# Nanobody designs against a Coprothermobacter YbjN domain-containing protein

Target sequence: MVTPGIINEYLRILNLQFQFNGFQWDIPFHQDNVEINLVLTLSRDFLRFEVPLMAEEKVSSELLNQLFEMNYRIAMAKFAMADDGMVRLVCDFPTVNMSFEEFQVSMQIVVSAAFDFIPQIRAIKAKPIGFEIPKNPKNQIM

Starting nanobody (both chains are numbered sequentially): DVQLVESGGGLVQPGGSLRLSCAASESIRSILFLAWYRQGPGEQRELVAVINFNGGETYADSVKGRFTISRDNAKNMVYLLMSNLRPEDTAVYYCNRLGSGPWGQGTQVTVSS

Predicted starting complex, target first:
Amino acid sequence: MVTPGIINEYLRILNLQFQFNGFQWDIPFHQDNVEINLVLTLSRDFLRFEVPLMAEEKVSSELLNQLFEMNYRIAMAKFAMADDGMVRLVCDFPTVNMSFEEFQVSMQIVVSAAFDFIPQIRAIKAKPIGFEIPKNPKNQIM
Amino acid sequence: DVQLVESGGGLVQPGGSLRLSCAASESIRSILFLAWYRQGPGEQRELVAVINFNGGETYADSVKGRFTISRDNAKNMVYLLMSNLRPEDTAVYYCNRLGSGPWGQGTQVTVSS
Repeated sequence: MVTPGIINEYLRILNLQFQFNGFQWDIPFHQDNVEINLVLTLSRDFLRFEVPLMAEEKVSSELLNQLFEMNYRIAMAKFAMADDGMVRLVCDFPTVNMSFEEFQVSMQIVVSAAFDFIPQIRAIKAKPIGFEIPKNPKNQIM
Repeated sequence: DVQLVESGGGLVQPGGSLRLSCAASESIRSILFLAWYRQGPGEQRELVAVINFNGGETYADSVKGRFTISRDNAKNMVYLLMSNLRPEDTAVYYCNRLGSGPWGQGTQVTVSS
């Protein structure tokens, strides 16, 4: 059974700094001039690995298409538009028989994908004009 | 897939030093955990050192204080600086992502008087 104590031990073996509030871990990573925060949330059946990436507020139709295409190519993880208005990268891994190896591989998949995504956002936003996504997620083409 | 090639092994006297190098075929910038392992004659491969994306280092108790792992993302290199070497450090050393393979040929380190 995976417990918070087991997760804390895994993070200590990896020598990662984190803050834990009783059910959720915040683990910062940085590369170049970019920082991300990996959020782990433990439930009975899953450990969720999650990286908040950007507010939905100027998500163009071009970016939306890219996120959709990337979801096909990324193993185990997906981009999602959360109810709070954030685009997030999410991986849920079952807690049954989760090993240290599976834990660190899942972390690597999510964090690496997050860092790979950020340059693509910058390239898309440098291009003029696209469709904006409504705050209430009724997808409207136009 | 990233290929990692080890080098820098050799024959050294007890108390001596060596620096092992690991050249990556692709960028290592996004690899969260890079590691050195070693395998002595008739032994299982054991984890020696880990370096994380943020620069945090972790060492096996048997090498703590004597070995230093480092990574140079700009050069796509991982290093293991070994000092105060002892006969029990004799092994084939492997560089890889933290995990279970695939493994390269490794580089032999032999410490003998």

All structures and binding effects here are computed, and none has been measured.

## Design 1

The replacement is T to Q at position 58, in CDR2, where threonine hydrogen-bonds to the backbone of target I13. A quick pass predicts much weaker binding, so the starting nanobody stays the reference. No reliable pose emerges. Glutamine may be too long for this close backbone contact.

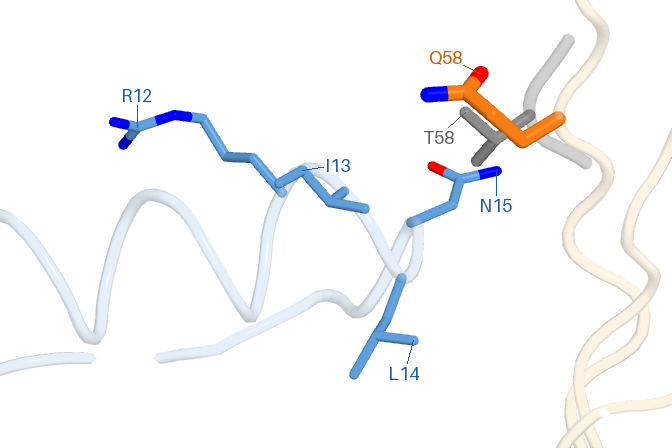
T to Q at position 58 near target R12, I13, L14 and N15, with the old side chain gray, the new one orange and target residues blue. Each close-up shows one of several predicted models, with close polar atoms joined by dashes; the discussion ignores those that don't recur across predictions.

## Design 2

Next is N to T at position 54, whose CDR2 asparagine hydrogen-bonds to the backbone of target P28 and H30. The change seems to hurt predicted binding badly and is dropped. The binder has no dependable placement. Threonine probably cannot reproduce the amide's bonds to this strand.

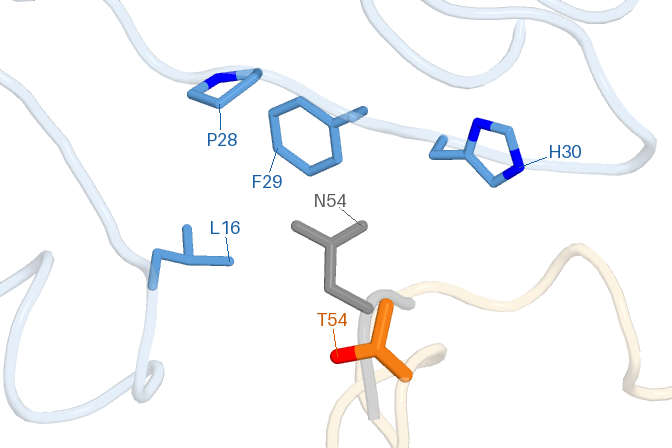
N to T at position 54 near target P28, F29 and H30.

## Design 3

In CDR3, I look at L to R at position 98. Leucine rests against target F100 and Q104, with a backbone hydrogen bond to Q104. My guess from the prediction is that this greatly weakens binding, so the reference stands. The complex is unresolved, perhaps because arginine is too long and charged for the site.

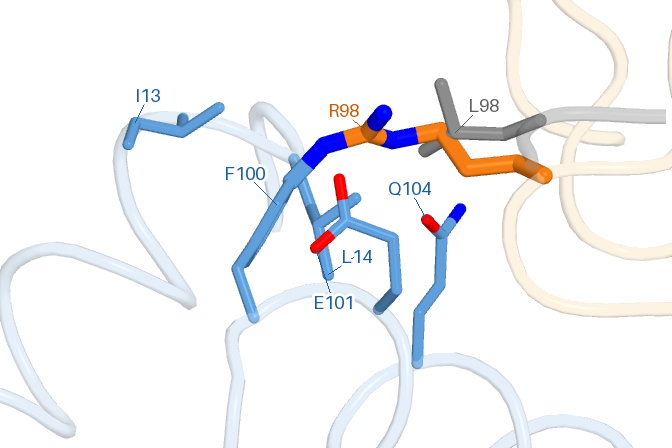
L to R at position 98 near target F100, E101 and Q104.

## Design 4

This design pairs L to R at position 32 with G to E at position 99. The CDR1 leucine nestles among target F29, M107, Q108 and V111, and its backbone bonds to Q108. The CDR3 glycine grazes target E101 and Q104.

On a quick pass, predicted binding falls sharply, and neither replacement is kept. No trustworthy pose results. Arginine could bury a charge in a greasy patch, or glutamate could repel target E101; the effects cannot be separated.

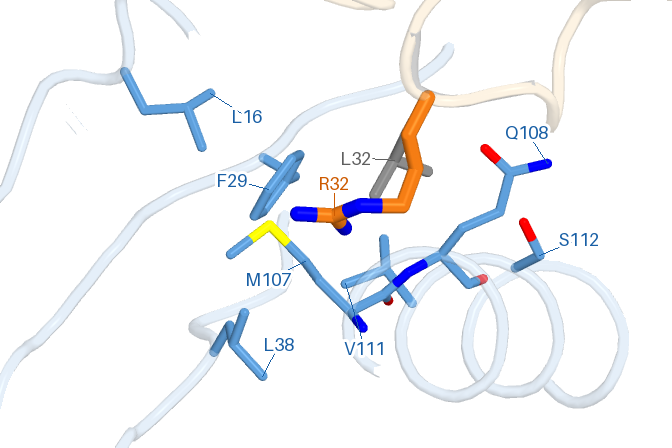
L to R at position 32, overlaid on the reference pose near target F29, M107, Q108 and V111.

## Design 5

The CDR2 replacements are G to Q at position 56 and T to S at position 58. Glycine brushes target N15, while threonine bonds to the backbone of target I13. The pair seems very harmful to modelled binding and is set aside. Docking is uncertain. Serine keeps a hydroxyl, so the cost may lie in threonine's lost methyl, glycine's lost flexibility, or both.

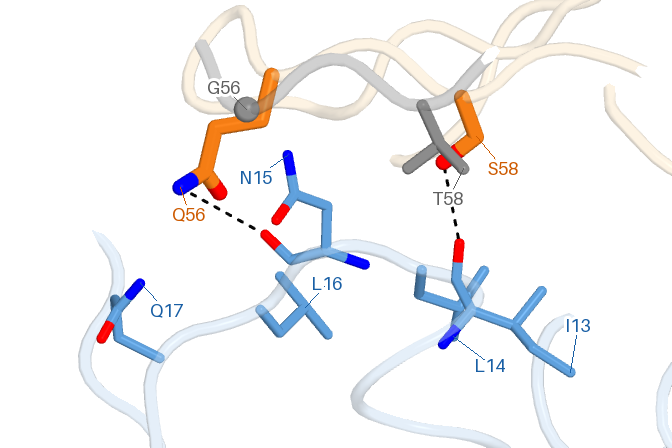
G to Q at position 56 and T to S at position 58 near target I13, L14 and N15.

## Design 6

Here R to K at position 29 accompanies E to I at position 57. The CDR1 arginine forms a salt bridge with target D32, leans on Q31 and bonds to it through the backbone. The CDR2 glutamate's backbone bonds to target N15. My reading is that predicted binding strengthens, and this becomes the reference.

K29 keeps the salt bridge but leaves Q31, and I57 keeps its backbone bond. Binder F33 gains target Q108, F53 gains target H30, and T58 bonds to target R12's backbone. Binder S30 loses its bond to target S112, and L32 loses target F29 and M107. These mixed shifts neither explain the gain nor single out either replacement.

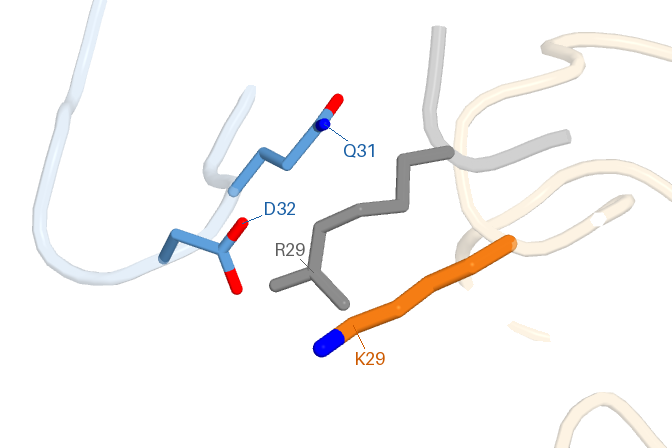
R to K at position 29 near target Q31 and D32.

## Design 7

The replacement is G to Y at position 56, where glycine only skims target N15. A quick pass predicts a large loss of binding, so glycine stays. No credible pose forms. As with the earlier glutamine, a side chain here may crowd the site or strain the loop.

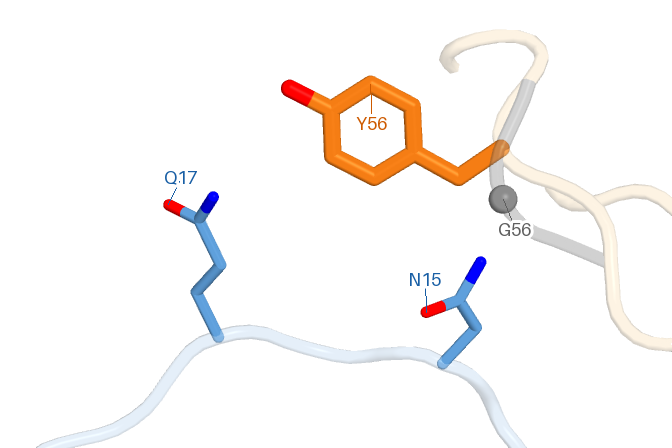
G to Y at position 56 near target N15 and Q17.

## Design 8

Next comes G to F at position 99, in light contact with target E101 and Q104. The change seems to hurt predicted binding severely and is discarded. The ring meets target F100 and E101, while binder L98 loses target F100. The added bulk may displace CDR3.

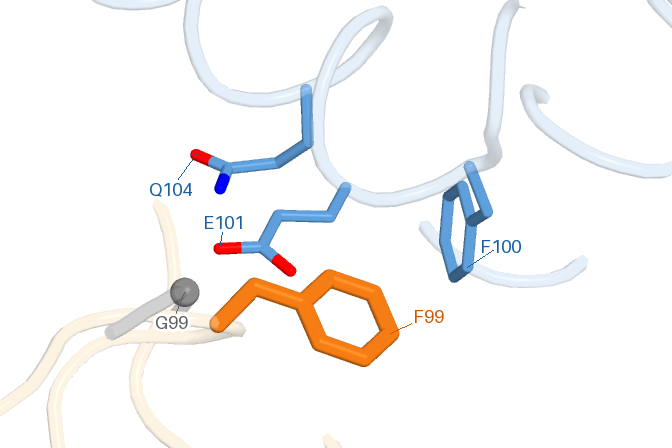
G to F at position 99 near target F100, E101 and Q104.

## Design 9

This design makes L to N at position 98, where leucine touches target F100 and Q104. My guess from the model is that binding becomes far stronger, making this the new reference.

N98 sits against target Q104 and Q108 and hydrogen-bonds to Q108. Binder S30 gains a backbone bond to target Q108, and L32 recovers target F29 and M107, though F33 loses Q108. A compact amide seems to suit these helix glutamines better than greasy leucine or long arginine.

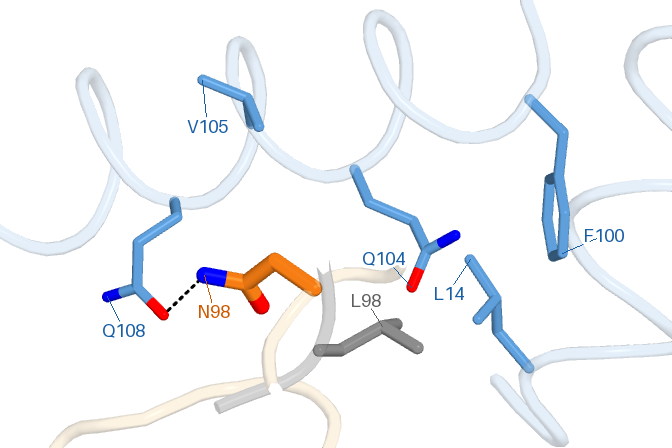
L to N at position 98 near target F100, Q104 and Q108.

## Design 10

In CDR1, the replacement is F to G at position 33. The ring lies among target L14, L16, Q104 and M107. A quick pass gives far weaker predicted binding, and the reference holds. No convincing pose remains. Removing the ring probably leaves a cavity in this largely hydrophobic patch.

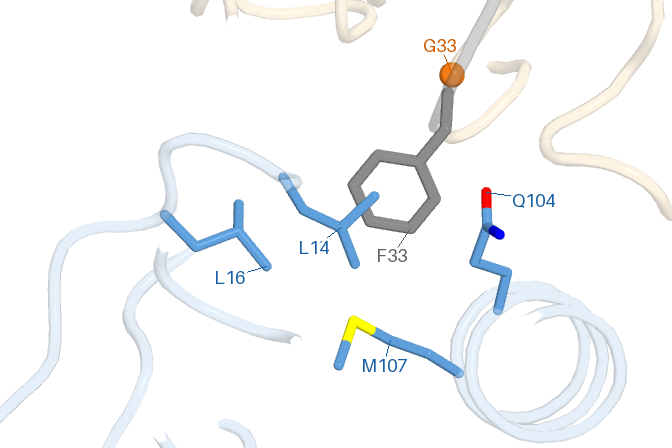
F to G at position 33, overlaid on the reference pose near target L14, L16, Q104 and M107.

## Design 11

Next is S to R at position 30, whose backbone bonds to target Q108. The change seems to help predicted binding and enters the reference.

R30 retains that bond, forms salt bridges with target D32 and D116, hydrogen-bonds to Q31 and lies against F115. Binder K29 regains target Q31, and N52 gains contact with target L16. Arginine's length and positive charge likely reach acidic groups that serine cannot.

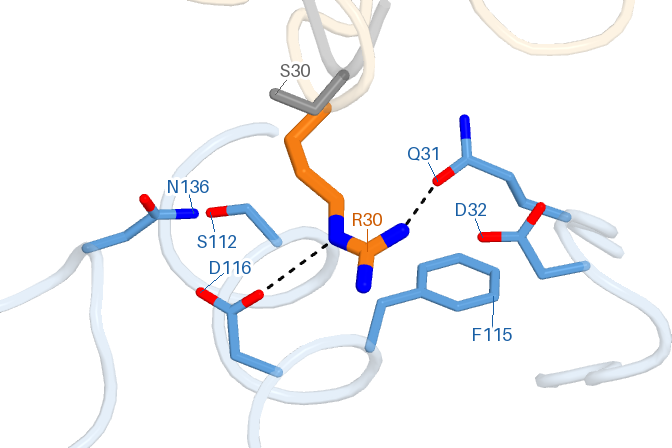
S to R at position 30 near target Q31, D32, F115 and D116.

## Design 12

The replacement is V to W at position 50, in CDR2, where valine hardly reaches target I13 and L14. My reading is that modelled binding weakens greatly, so valine stays. Tryptophan reaches target F100, but binder T58 loses its packing with target I13, and N98 loses both Q104 and its bond to Q108. The large ring may wedge neighboring contacts apart.

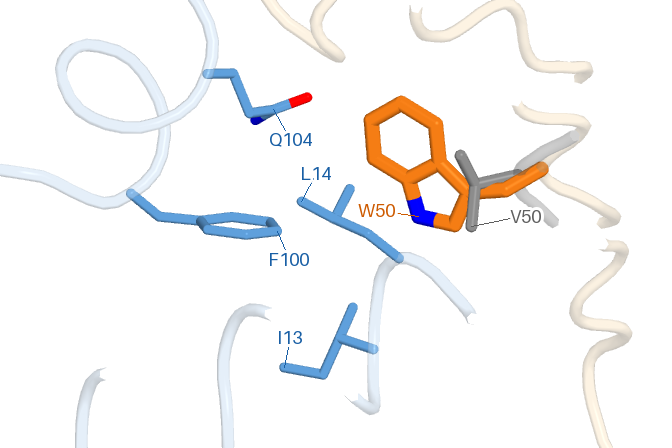
V to W at position 50 near target I13, L14, F100 and Q104.

## Design 13

This design has F to L at position 33, within the patch of target L14, L16, Q104 and M107. A quick pass predicts a steep drop in binding, and phenylalanine is retained.

Leucine touches only target L14. Binder L32 trades target F29 for L14 and Q104, while R30 gains target S112 but loses its bonds to D32 and Q108. Together with the glycine result, this suggests that the site needs the ring's size and shape as well as hydrophobicity.

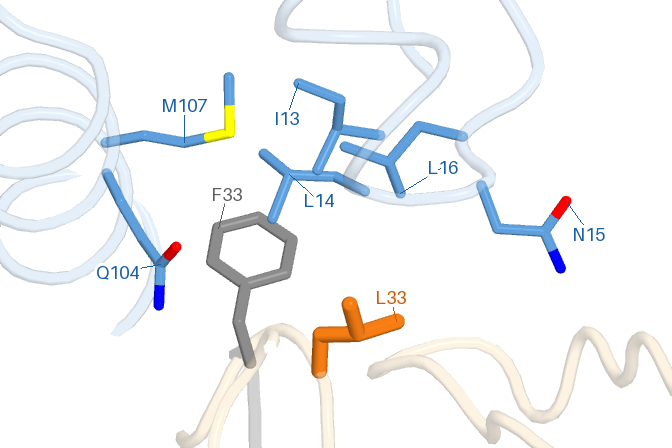
F to L at position 33 near target L14, L16, Q104 and M107.

## Design 14

The CDR3 replacements are N to Y at position 98 and S to R at position 100. Asparagine contacts target Q104 and bonds to Q108, and serine touches target E101. The pair seems to hurt predicted binding, so the reference stands.

Y98 meets target Q104 and V105 without the Q108 bond. R100 touches target E101 without a salt bridge, and binder T58 loses its packing with target I13. The missing Q108 bond is a plausible cause, but neither replacement is isolated.

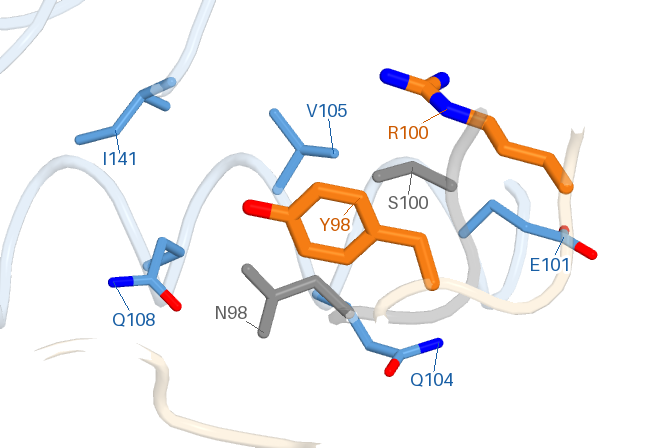
N to Y at position 98 and S to R at position 100 near target E101, Q104, V105 and Q108.

## Design 15

The replacement is N to K at position 52. This CDR2 asparagine bonds to the backbone of target L14 and N15 and rests against L16. My guess from the prediction is much weaker binding, so asparagine stays. The pose is indeterminate. Lysine probably overshoots backbone groups that a short amide fits.

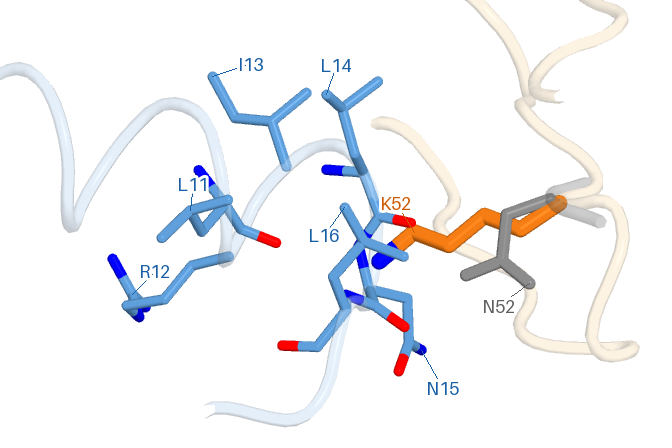
N to K at position 52, overlaid on the reference pose near target L14, N15 and L16.

## What the target wants

Design 11 is the best overall, with a confidently modelled interface and far stronger predicted binding than the start. It carries K29, R30, I57 and N98.

Final sequence: DVQLVESGGGLVQPGGSLRLSCAASESIKRILFLAWYRQGPGEQRELVAVINFNGGITYADSVKGRFTISRDNAKNMVYLLMSNLRPEDTAVYYCNRNGSGPWGQGTQVTVSS

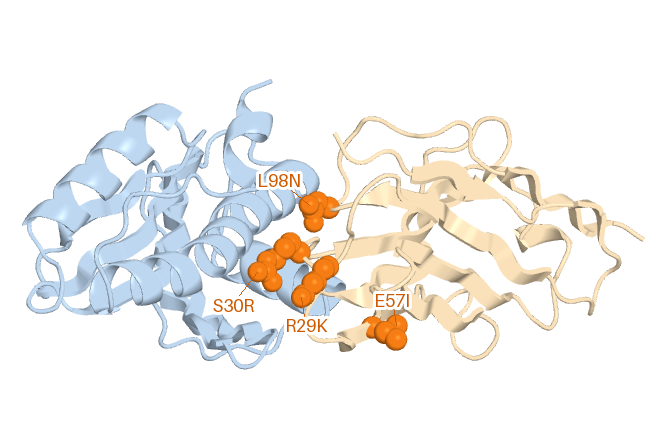
The final complex, with the target pale blue, the binder pale orange and side chains that differ from the start as orange spheres.

The predictions favor a hydrophobic center: binder L32 against target F29, M107 and V111, and an aromatic F33 against target L14, L16 and M107. Binder F53, never varied, covers target F29, Q31 and F115.

Around it, they favor short polar side chains: binder N52, N54 and T58 for the target's exposed backbone, and N98 for target Q108. Positive K29 and R30 complement target D32, with R30 also reaching D116. Binder I57 bonds through its backbone, and its side chain's value is unresolved.

The predictions argue against shrinking binder F33, adding bulk at V50, G56 or G99, and lengthening the side chains at 52, 58 or 98. Charge at binder position 32 is also suspect, though it is tested only alongside another replacement.